# Editing a minibinder against a CHY-type domain

The target is a CHY-type domain-containing protein from Lactobacillales, possibly just one domain of it: MPNDEKINGLLVDDESRCQHYHTELDIVALKCFQCQKYYACYQCHDSLEDHKFRAYPCQLKEDKVLICGVCRHEMTIEEYQEAVACPNCHSSFNPACSKHYDIYFAK

The starting binder is a 78-residue miniprotein: QSEELRRNGRELRRLLNGLSPSERAEFPDEALTALRELIADPENRRAFVRAHKAMNAAGLYQRHPEFLRAMKKFPFGK

The predicted pose of the binder on its target:
């Protein structure tokens, strides 16, 4: 079957929008390094778990760390940071997520 | 972060005003309208979404990467 990865969060729709971020651009989910699970955003993670979102090390260049909520295509950190839209389905990503890169990705 | 949003709006205004006439002609009206709305009201998330979609669909970020860098500074993303 195609990728059925669960996207965790609060009031998460079918395309990874959550109660914190729900514009049409807010379709990417991110993996917590500690949990190894996808969350719609760091606030969703911190509401559901007993620890803060753990940034994923950028040195793990082959690991899939992001998932497109529209088509469930998984991406490495580098693939995601070089894109303005999903490389598989072309749905637009929110460019302003880059302000929170230090929450999600560890150098 | 209202000062940050005002700074973001000023940066977009500077970029838009710095375009030559031929460069500005590359921007569809939808992008220019949304950019002007966002510049006038940097808290306007709808204008942010419309500006991003219009510029991305027109391929403008490849020719004008400075606009993408400016859009990335807004506090609207996850």
């Amino acid at each position: 079957m195609p990728n059925d990865e669960k996207i965790n969060g609060l009031l998460v729709d079918d395309e990874s929008r959550c109660q914190h971020y729900h514009t049409e651009l807010d379709i990417v989910a991110l993996k917590c390094f500690q949990c190894q699970k996808y969350y719609a955003c760091y606030q969703c993670h911190d509401s559901l778990e007993d620890h803060k979102f753990r940034a994923y090390p950028c040195q793990l260049k082959e690991d899939k760390v992001l998932i497109c909520g529209v088509c469930r295509h998984e991406m490495t950190i580098e693939e995601y940071q070089e894109a303005v839209a999903c490389p598989n389905c072309h749905s637009s990503f929110n460019p302003a997520c880059s302000k929170h890169y230090d929450i999600y990705f560890a150098k | 972060q209202s000062e940050e949003l005002r700074r973001n709006g000023r940066e977009l205004r500077r970029l838009l005003n710095g375009l030559s006439p031929s460069e500005r002609a590359e921007f569809p009206d939808e992008a220019l309208t949304a950019l002007r709305e966002l510049i006038a009201d940097p808290e306007n998330r709808r204008a942010f979404v419309r500006a991003h979609k219009a510029m991305n669909a027109a391929g403008l970020y490849q020719r004008h990467p400075e606009f993408l860098r400016a859009m990335k500074k807004f506090p609207f993303g996850k």

At the site, binder helix 4 lies across target Thr23, Glu24, Leu25, Pro95 and Ala96, while helix 5 meets target Val84, Pro95 and Ser98. The binder's tail runs past target Asn94 and His100 and ends among Tyr21, Asp26 and Cys97 of the target.

The structures here, and every verdict on whether an edit helps or hurts binding, come from computation, not measurement. All edits are to the binder, and each mutant is built from and compared with the best design so far.

## Helices 4 and 5 around target Pro95

What happens with phenylalanine in place of Asn56 and glutamate in place of Lys72? Asn56 grazes target Val84, Ala85 and Ser92. Lys72 rests on target Pro95 and Ser98, its backbone hydrogen-bonding to the serine. The pair is predicted to impair binding. No reliable bound structure emerges, so contacts cannot say whether the added bulk or the reversed charge matters more.

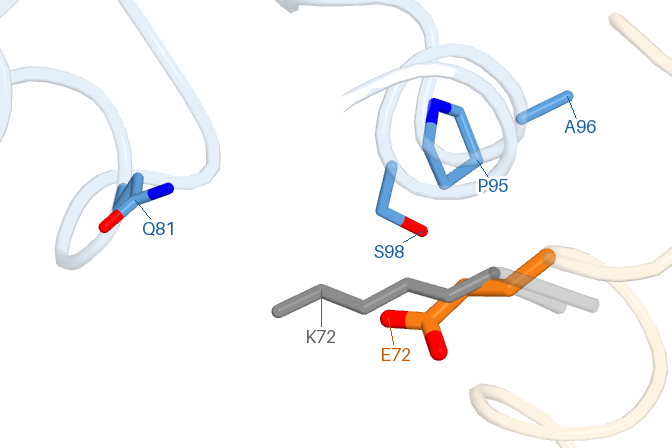
Glutamate (orange) in place of Lys72 (gray), with target Gln81, Pro95, Ala96 and Ser98 in blue. Dashes in these pictures mark polar contacts in a single prediction; the discussion ignores those that don't recur across predictions.

How about tryptophan in place of Phe48 and threonine in place of Gly77? Phe48 covers target Pro95 and Ala96, and the Gly77 backbone hydrogen-bonds to target His100. Predicted binding falls sharply, and the binder's placement becomes uncertain. Both residues grow, so crowding at either spot is plausible.

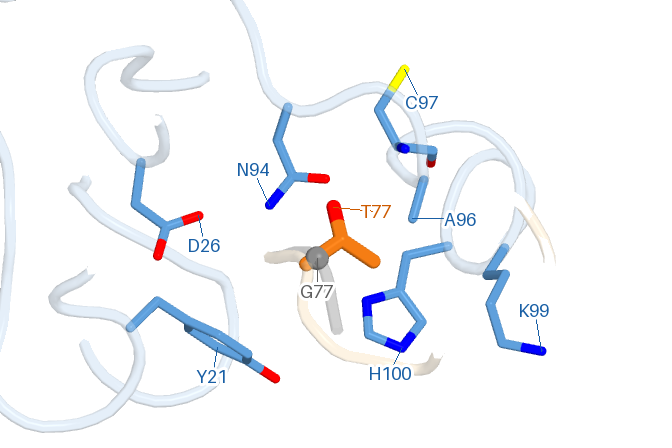
Threonine in place of Gly77, near target Tyr21, Asn94 and His100.

What do valine in place of Met71 and tyrosine in place of Lys72 do? Met71 only brushes target Pro95 and Ala96, next to where Lys72 meets target Ser98. These edits are predicted to impair binding and leave no dependable pose. Valine's branching suits helices poorly and tyrosine is stiffer than lysine, so either might unsettle helix 5.

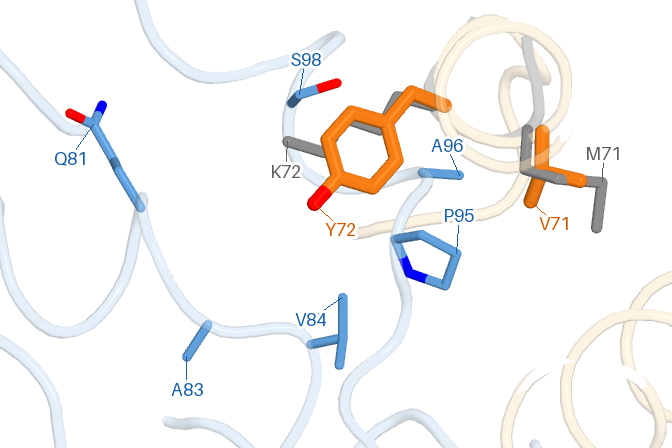
Valine in place of Met71 and tyrosine in place of Lys72, near target Val84, Pro95 and Ser98.

## The tail and its pocket

What follows from tyrosine in place of both Lys73 and Lys78? Lys73 hardly reaches target Lys99. Lys78, however, nestles among target Tyr21, Asp26, Ala40, Cys41 and Cys97, and hydrogen-bonds to the target backbone at Ser16, Asp26, Val28 and Ala40. Its own backbone bonds to target His100 and Tyr104.

The mutant is predicted to impair binding severely and cannot be placed with confidence. Lysine's charged tip can donate hydrogen bonds to several backbone carbonyls at once, a role tyrosine probably cannot fill.

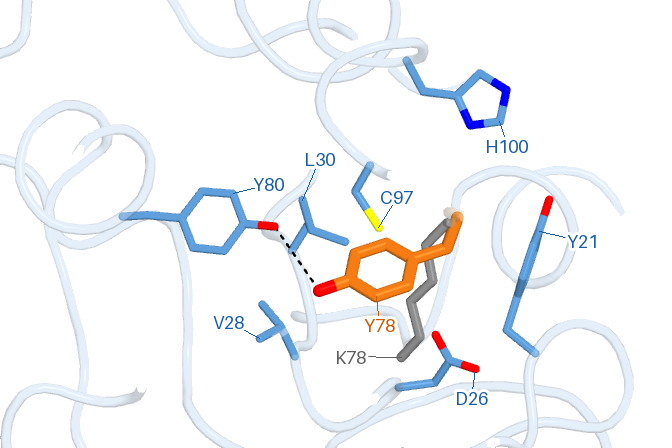
Tyrosine in place of Lys78, among target Tyr21, Asp26, Val28 and Cys97.

How does the tail respond to tryptophan in place of Gly77 and histidine in place of Lys78? Both original residues bond to target His100 through their backbones, and the lysine fills the pocket. Computed binding is far weaker, with no trustworthy pose. Histidine is shorter than lysine and mostly neutral, while tryptophan may obstruct the pocket's entrance.

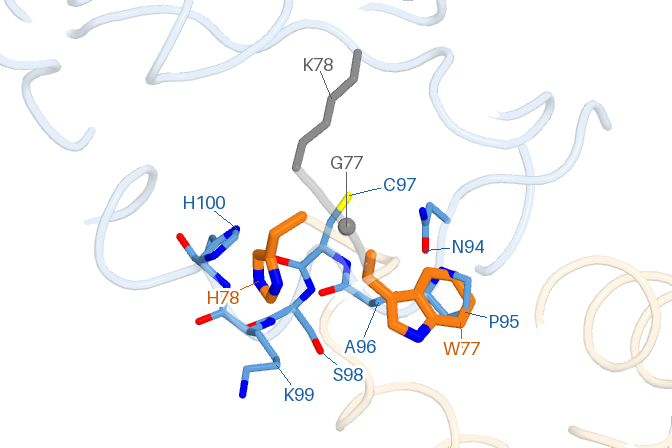
Tryptophan in place of Gly77 and histidine in place of Lys78, laid onto the earlier design's pose beside target Asn94, Cys97 and His100.

## Helix 4 beside target Leu25

What comes of threonine in place of His52 and leucine in place of Lys53? His52 touches target Leu25 and Pro95 and hydrogen-bonds to the backbone of target Phe93. Lys53 forms a salt bridge with target Glu24. Together the edits are predicted to improve binding greatly, and both are carried forward.

Those polar links disappear, but Thr52 keeps the histidine's packing partners, and Leu53 lies against target Glu24 and Leu25. Binder Phe48 now reaches that leucine too, while binder Asn56 hydrogen-bonds to target Ser92 and the backbone of target Val84. A smaller residue beside a greasier one may let the helix seat more closely, though neither edit can be credited alone.

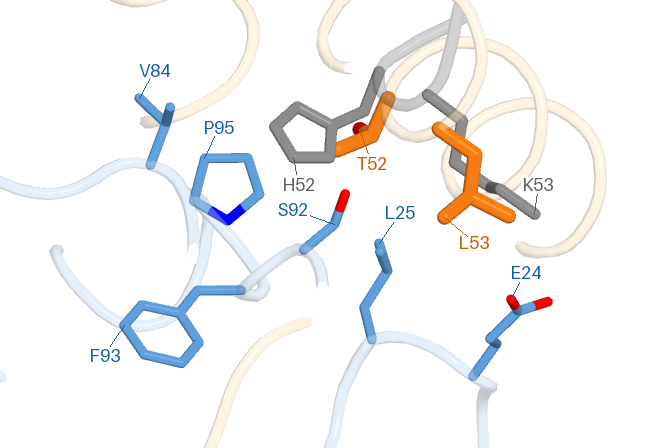
Threonine in place of His52 and leucine in place of Lys53, by target Glu24, Leu25, Phe93 and Pro95.

## The tail and the neighboring nonpolar patch

What about tyrosine in place of Gly77 and valine in place of Lys78? In the best design so far, the glycine's backbone bonds to target Tyr21 and His100, and the lysine retains its pocket. A large loss of binding is predicted, with no clear bound arrangement. Valine has no side-chain hydrogen-bond donor, and tyrosine may not fit where glycine does.

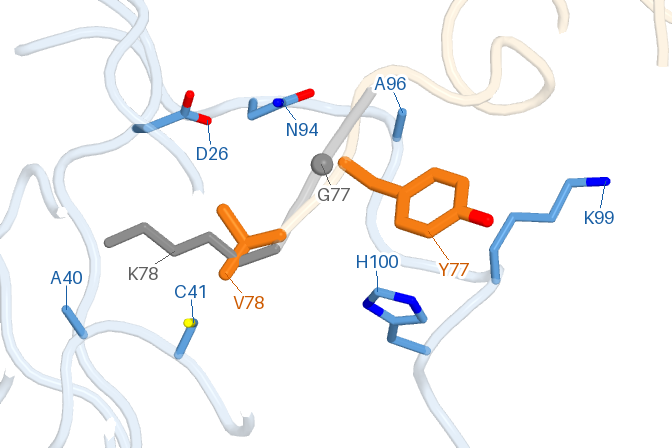
Tyrosine in place of Gly77 and valine in place of Lys78, near target Asp26, Ala40 and His100.

Where do leucine in place of Glu4 and methionine in place of Phe48 lead? Glu4, on helix 1, makes a salt bridge with target Lys99, and Phe48 spans target Leu25, Pro95 and Ala96. This mutant is predicted to impair binding.

Leu4 finds no lasting partner, and Met48 misses target Ala96. Binder Met71 gains packing against target Pro95, but the tail loses its backbone bonds to target Asn94 and Tyr21. Either the missing charge pair or the missing ring could be responsible.

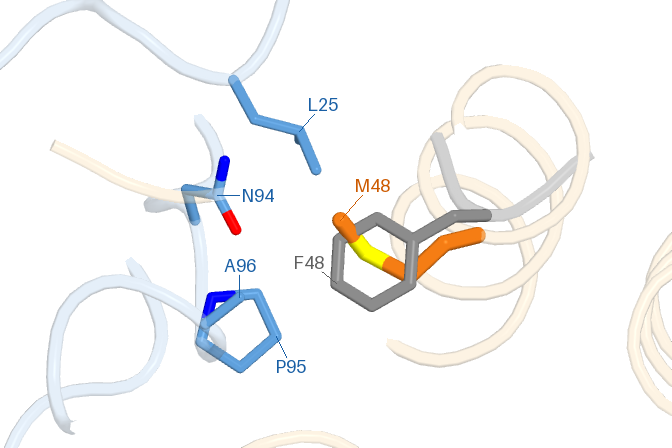
Methionine in place of Phe48, with target Leu25, Asn94, Pro95 and Ala96.

What is the effect of aspartate in place of Phe74 and phenylalanine in place of Gly77? Phe74 skims target Ala96 and Lys99, while Gly77 bonds to target Tyr21 and His100. Modelled binding drops steeply, and the pose is unresolved. Glycine permits backbone angles that other residues resist, so the tail may lose its shape, although the new charge could also contribute.

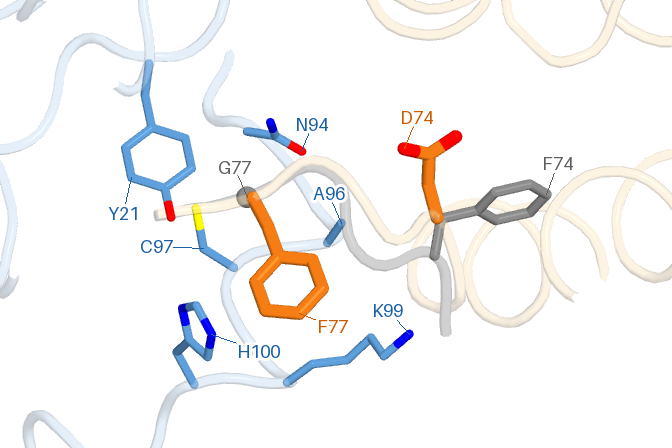
Aspartate in place of Phe74 and phenylalanine in place of Gly77, near target Tyr21, Ala96, Lys99 and His100.

How does a mutant fare with tyrosine in place of Thr52 and leucine in place of Lys78? The threonine sits against target Leu25 and Pro95, and the lysine bonds to the backbone lining the target's pocket. The edits are predicted to impair binding heavily, and no convincing complex forms. Leucine lacks the lysine's amino group, and tyrosine might push helix 4 outward.

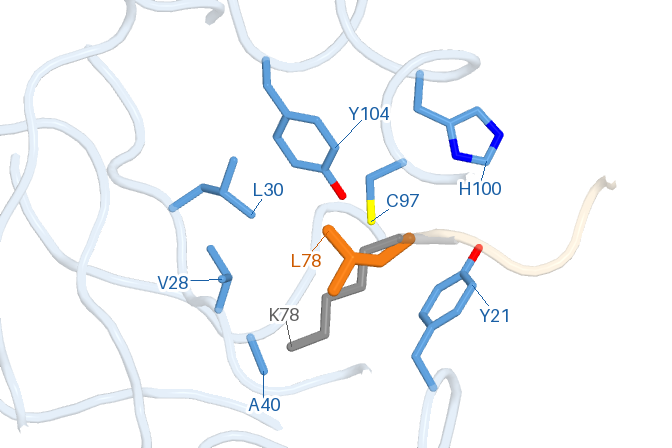
Leucine in place of Lys78, among target Tyr21, Val28, Ala40 and Cys97.

And glycine in place of Phe48, with isoleucine in place of Met71? Phe48 covers target Leu25, Pro95 and Ala96, while Met71 sits at the edge of that patch. Binding is expected to be much weaker, and the binder's position is in doubt. Glycine removes the whole side chain and tends to loosen helices, a likely cost, though isoleucine's share is unknown.

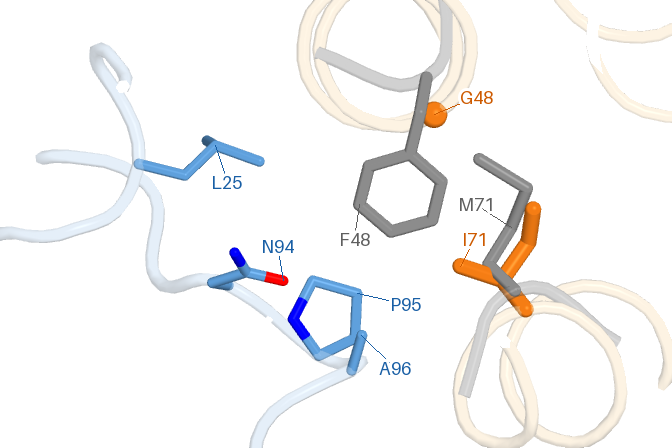
Glycine in place of Phe48 and isoleucine in place of Met71, by target Leu25, Pro95 and Ala96.

What changes with leucine in place of Phe76 and tryptophan in place of Lys78? Phe76 bonds through its backbone to target Asn94, just ahead of the lysine's pocket. The prediction is a major loss of binding.

Leu76 keeps that bond, and Trp78 presses against target Tyr21, Asp26, Val28, Leu30, Tyr80, Cys97 and Tyr104. Yet the lysine's hydrogen bonds to the target backbone are gone, as is the bond to target Tyr104. Filling this pocket apparently does not make up for leaving its polar groups unpaired.

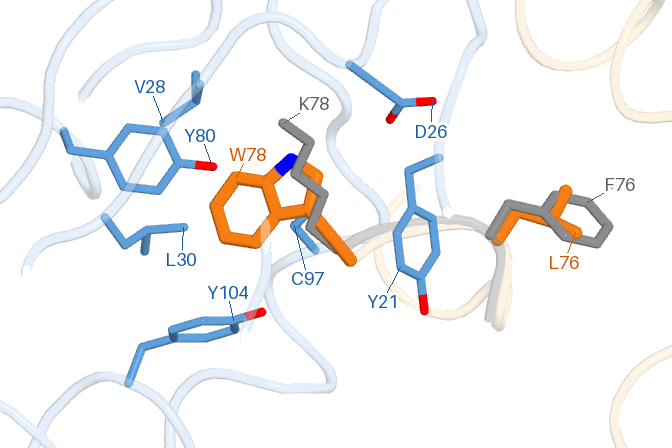
Leucine in place of Phe76 and tryptophan in place of Lys78, with target Tyr21, Val28, Tyr80 and Tyr104.

## Along the target from Val84 to the pocket

What results from phenylalanine in place of Tyr61 and glutamate in place of Lys73? Tyr61, in a loop, leans on target Val84, and Lys73 lies just within reach of target Lys99. The pair is predicted to improve binding, and both edits join the best design so far.

Phe61 still meets target Val84, and the Glu73 backbone hydrogen-bonds to target Lys99. Reversing the charge may ease repulsion between the lysines, although no new salt bridge appears, and shedding a hydroxyl may suit the nonpolar valine. The contributions cannot be separated.

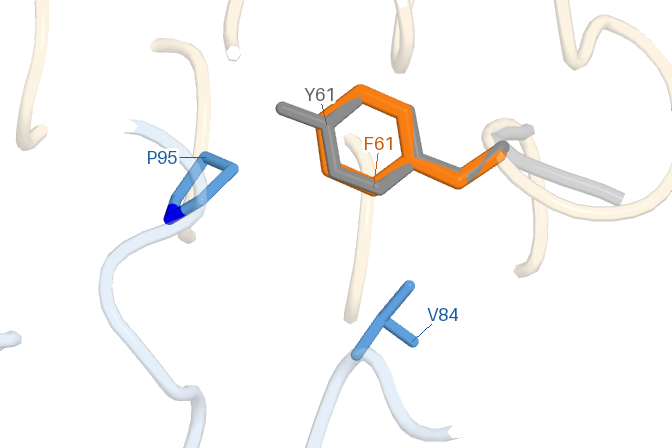
Phenylalanine in place of Tyr61, beside target Val84 and Pro95.

How do glycine in place of Leu68 and methionine in place of Lys78 play out? Leu68, on helix 5, touches target Val84, and Lys78 occupies the pocket. They are predicted to impair binding greatly.

Gly68 has no stable contact with the target. Met78 stays among target Tyr21, Val28, Leu30, Cys41 and Cys97, but of the lysine's hydrogen bonds retains only the backbone link to target His100. Methionine resembles lysine in shape, which again suggests that the charged tip matters, though losing Leu68 may add to the damage.

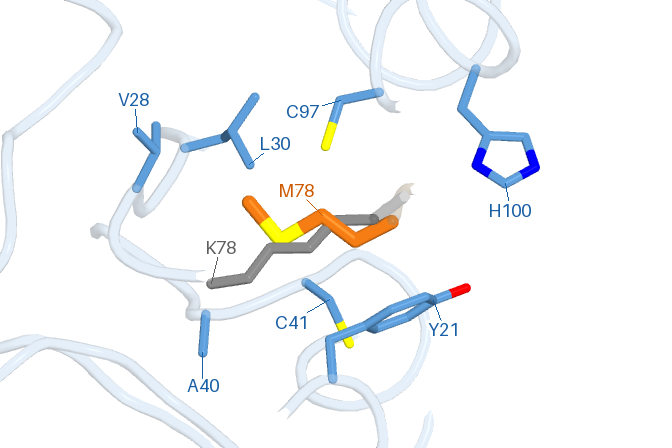
Methionine in place of Lys78, among target Tyr21, Val28, Cys41 and Cys97.

What if the tail has glutamine in place of Phe74 and isoleucine in place of Gly77? Phe74 makes only glancing contact with target Ala96 and Lys99, while Gly77 links to target Tyr21 and His100. Predicted binding suffers badly, with no settled pose. Branched isoleucine may crowd the tail, or the lost ring may have helped shape it.

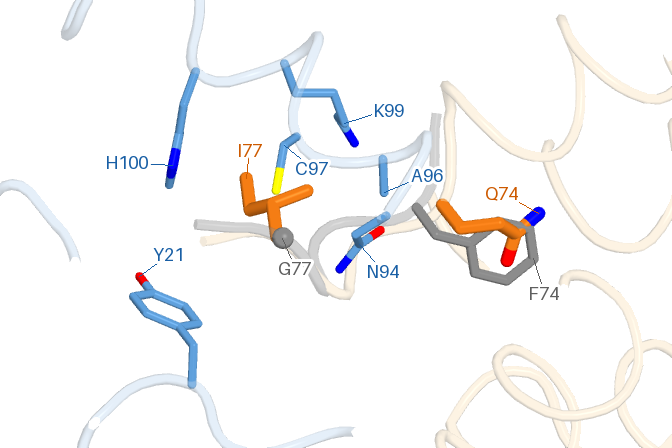
Glutamine in place of Phe74 and isoleucine in place of Gly77, near target Tyr21, Lys99 and His100.

## The face of helix 4

What do glutamine in place of Phe48 and leucine in place of Phe61 bring? The first ring rests on target Leu25, Pro95 and Ala96, the second on target Val84. The combination is predicted to impair binding.

Gln48 hydrogen-bonds to target Asn94, but binder Phe76 loses its own bond to that residue, and Leu61 scarcely reaches target Val84. The new polar link seems a poor trade for the nonpolar packing.

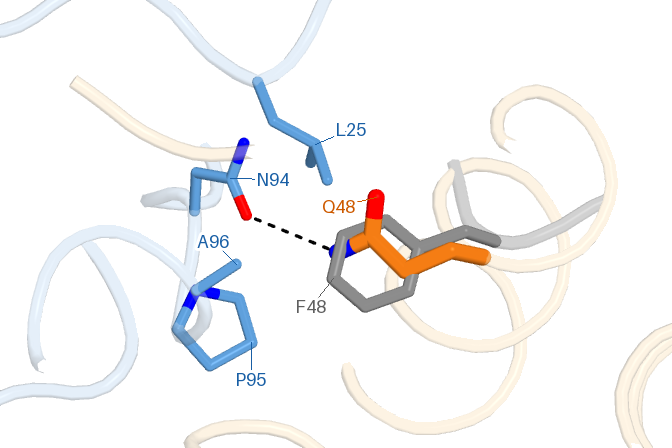
Glutamine in place of Phe48, with target Leu25, Asn94, Pro95 and Ala96.

How does the helix take methionine in place of Phe48 and isoleucine in place of Thr52? Both original residues contact target Leu25 and Pro95, and the ring also covers target Ala96. Computed binding weakens markedly.

Ile52 keeps the threonine's partners and binder Leu68 picks up target Pro95, but Met48 leaves the patch and merely brushes target Asn94. Methionine held part of that patch in the earlier mutant with Thr52, so the larger isoleucine may displace it, although those mutants differ elsewhere too.

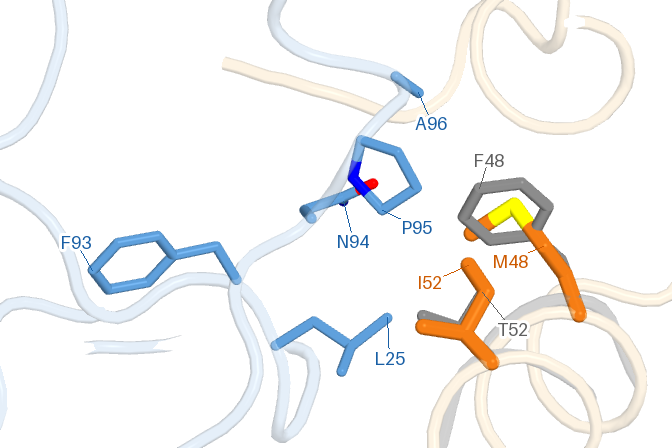
Methionine in place of Phe48 and isoleucine in place of Thr52, by target Leu25, Asn94 and Pro95.

## What this target wants from a binder

The best design overall carries Thr52, Leu53, Phe61 and Glu73. It has a confidently modelled interface and is predicted to bind far better than the start.

Its sequence is: QSEELRRNGRELRRLLNGLSPSERAEFPDEALTALRELIADPENRRAFVRATLAMNAAGLFQRHPEFLRAMKEFPFGK

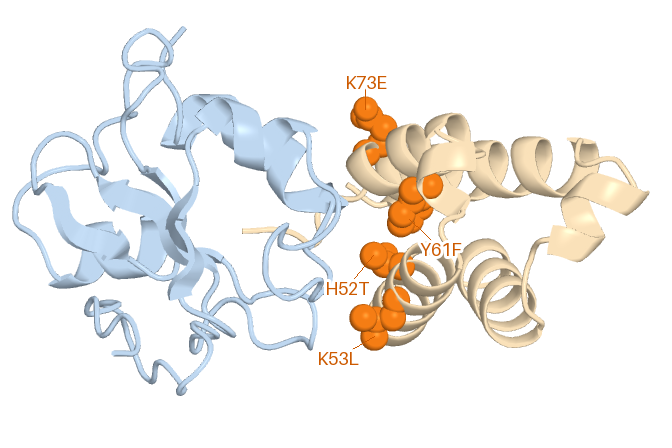
The whole final complex, with the target pale blue, the binder pale orange and side chains that differ from the start as orange spheres.

The predictions favor a binder tail ending in Gly77 and Lys78: a tiny, flexible residue at the pocket's entrance, then a long side chain whose charged tip bonds to the target backbone. Every mutant altering either is predicted to bind far worse, though each carries a second edit. Avoid bulk at 77, and aromatic or purely nonpolar side chains at 78.

Over target Leu25 and Pro95, the predictions favor close, mostly nonpolar packing from binder Phe48, a compact Thr52 and Leu53, with Asn56 supplying hydrogen bonds alongside. Mutants that replace the phenyl ring at 48 or enlarge Thr52 all lose predicted binding.

Around the edges, they favor nonpolar binder Phe61 and Leu68 against target Val84, the flexible Met71 and Lys72 by target Pro95, and the acidic Glu4 and Glu73 near target Lys99. Because the edits come in pairs, these preferences are better supported as combinations than one residue at a time.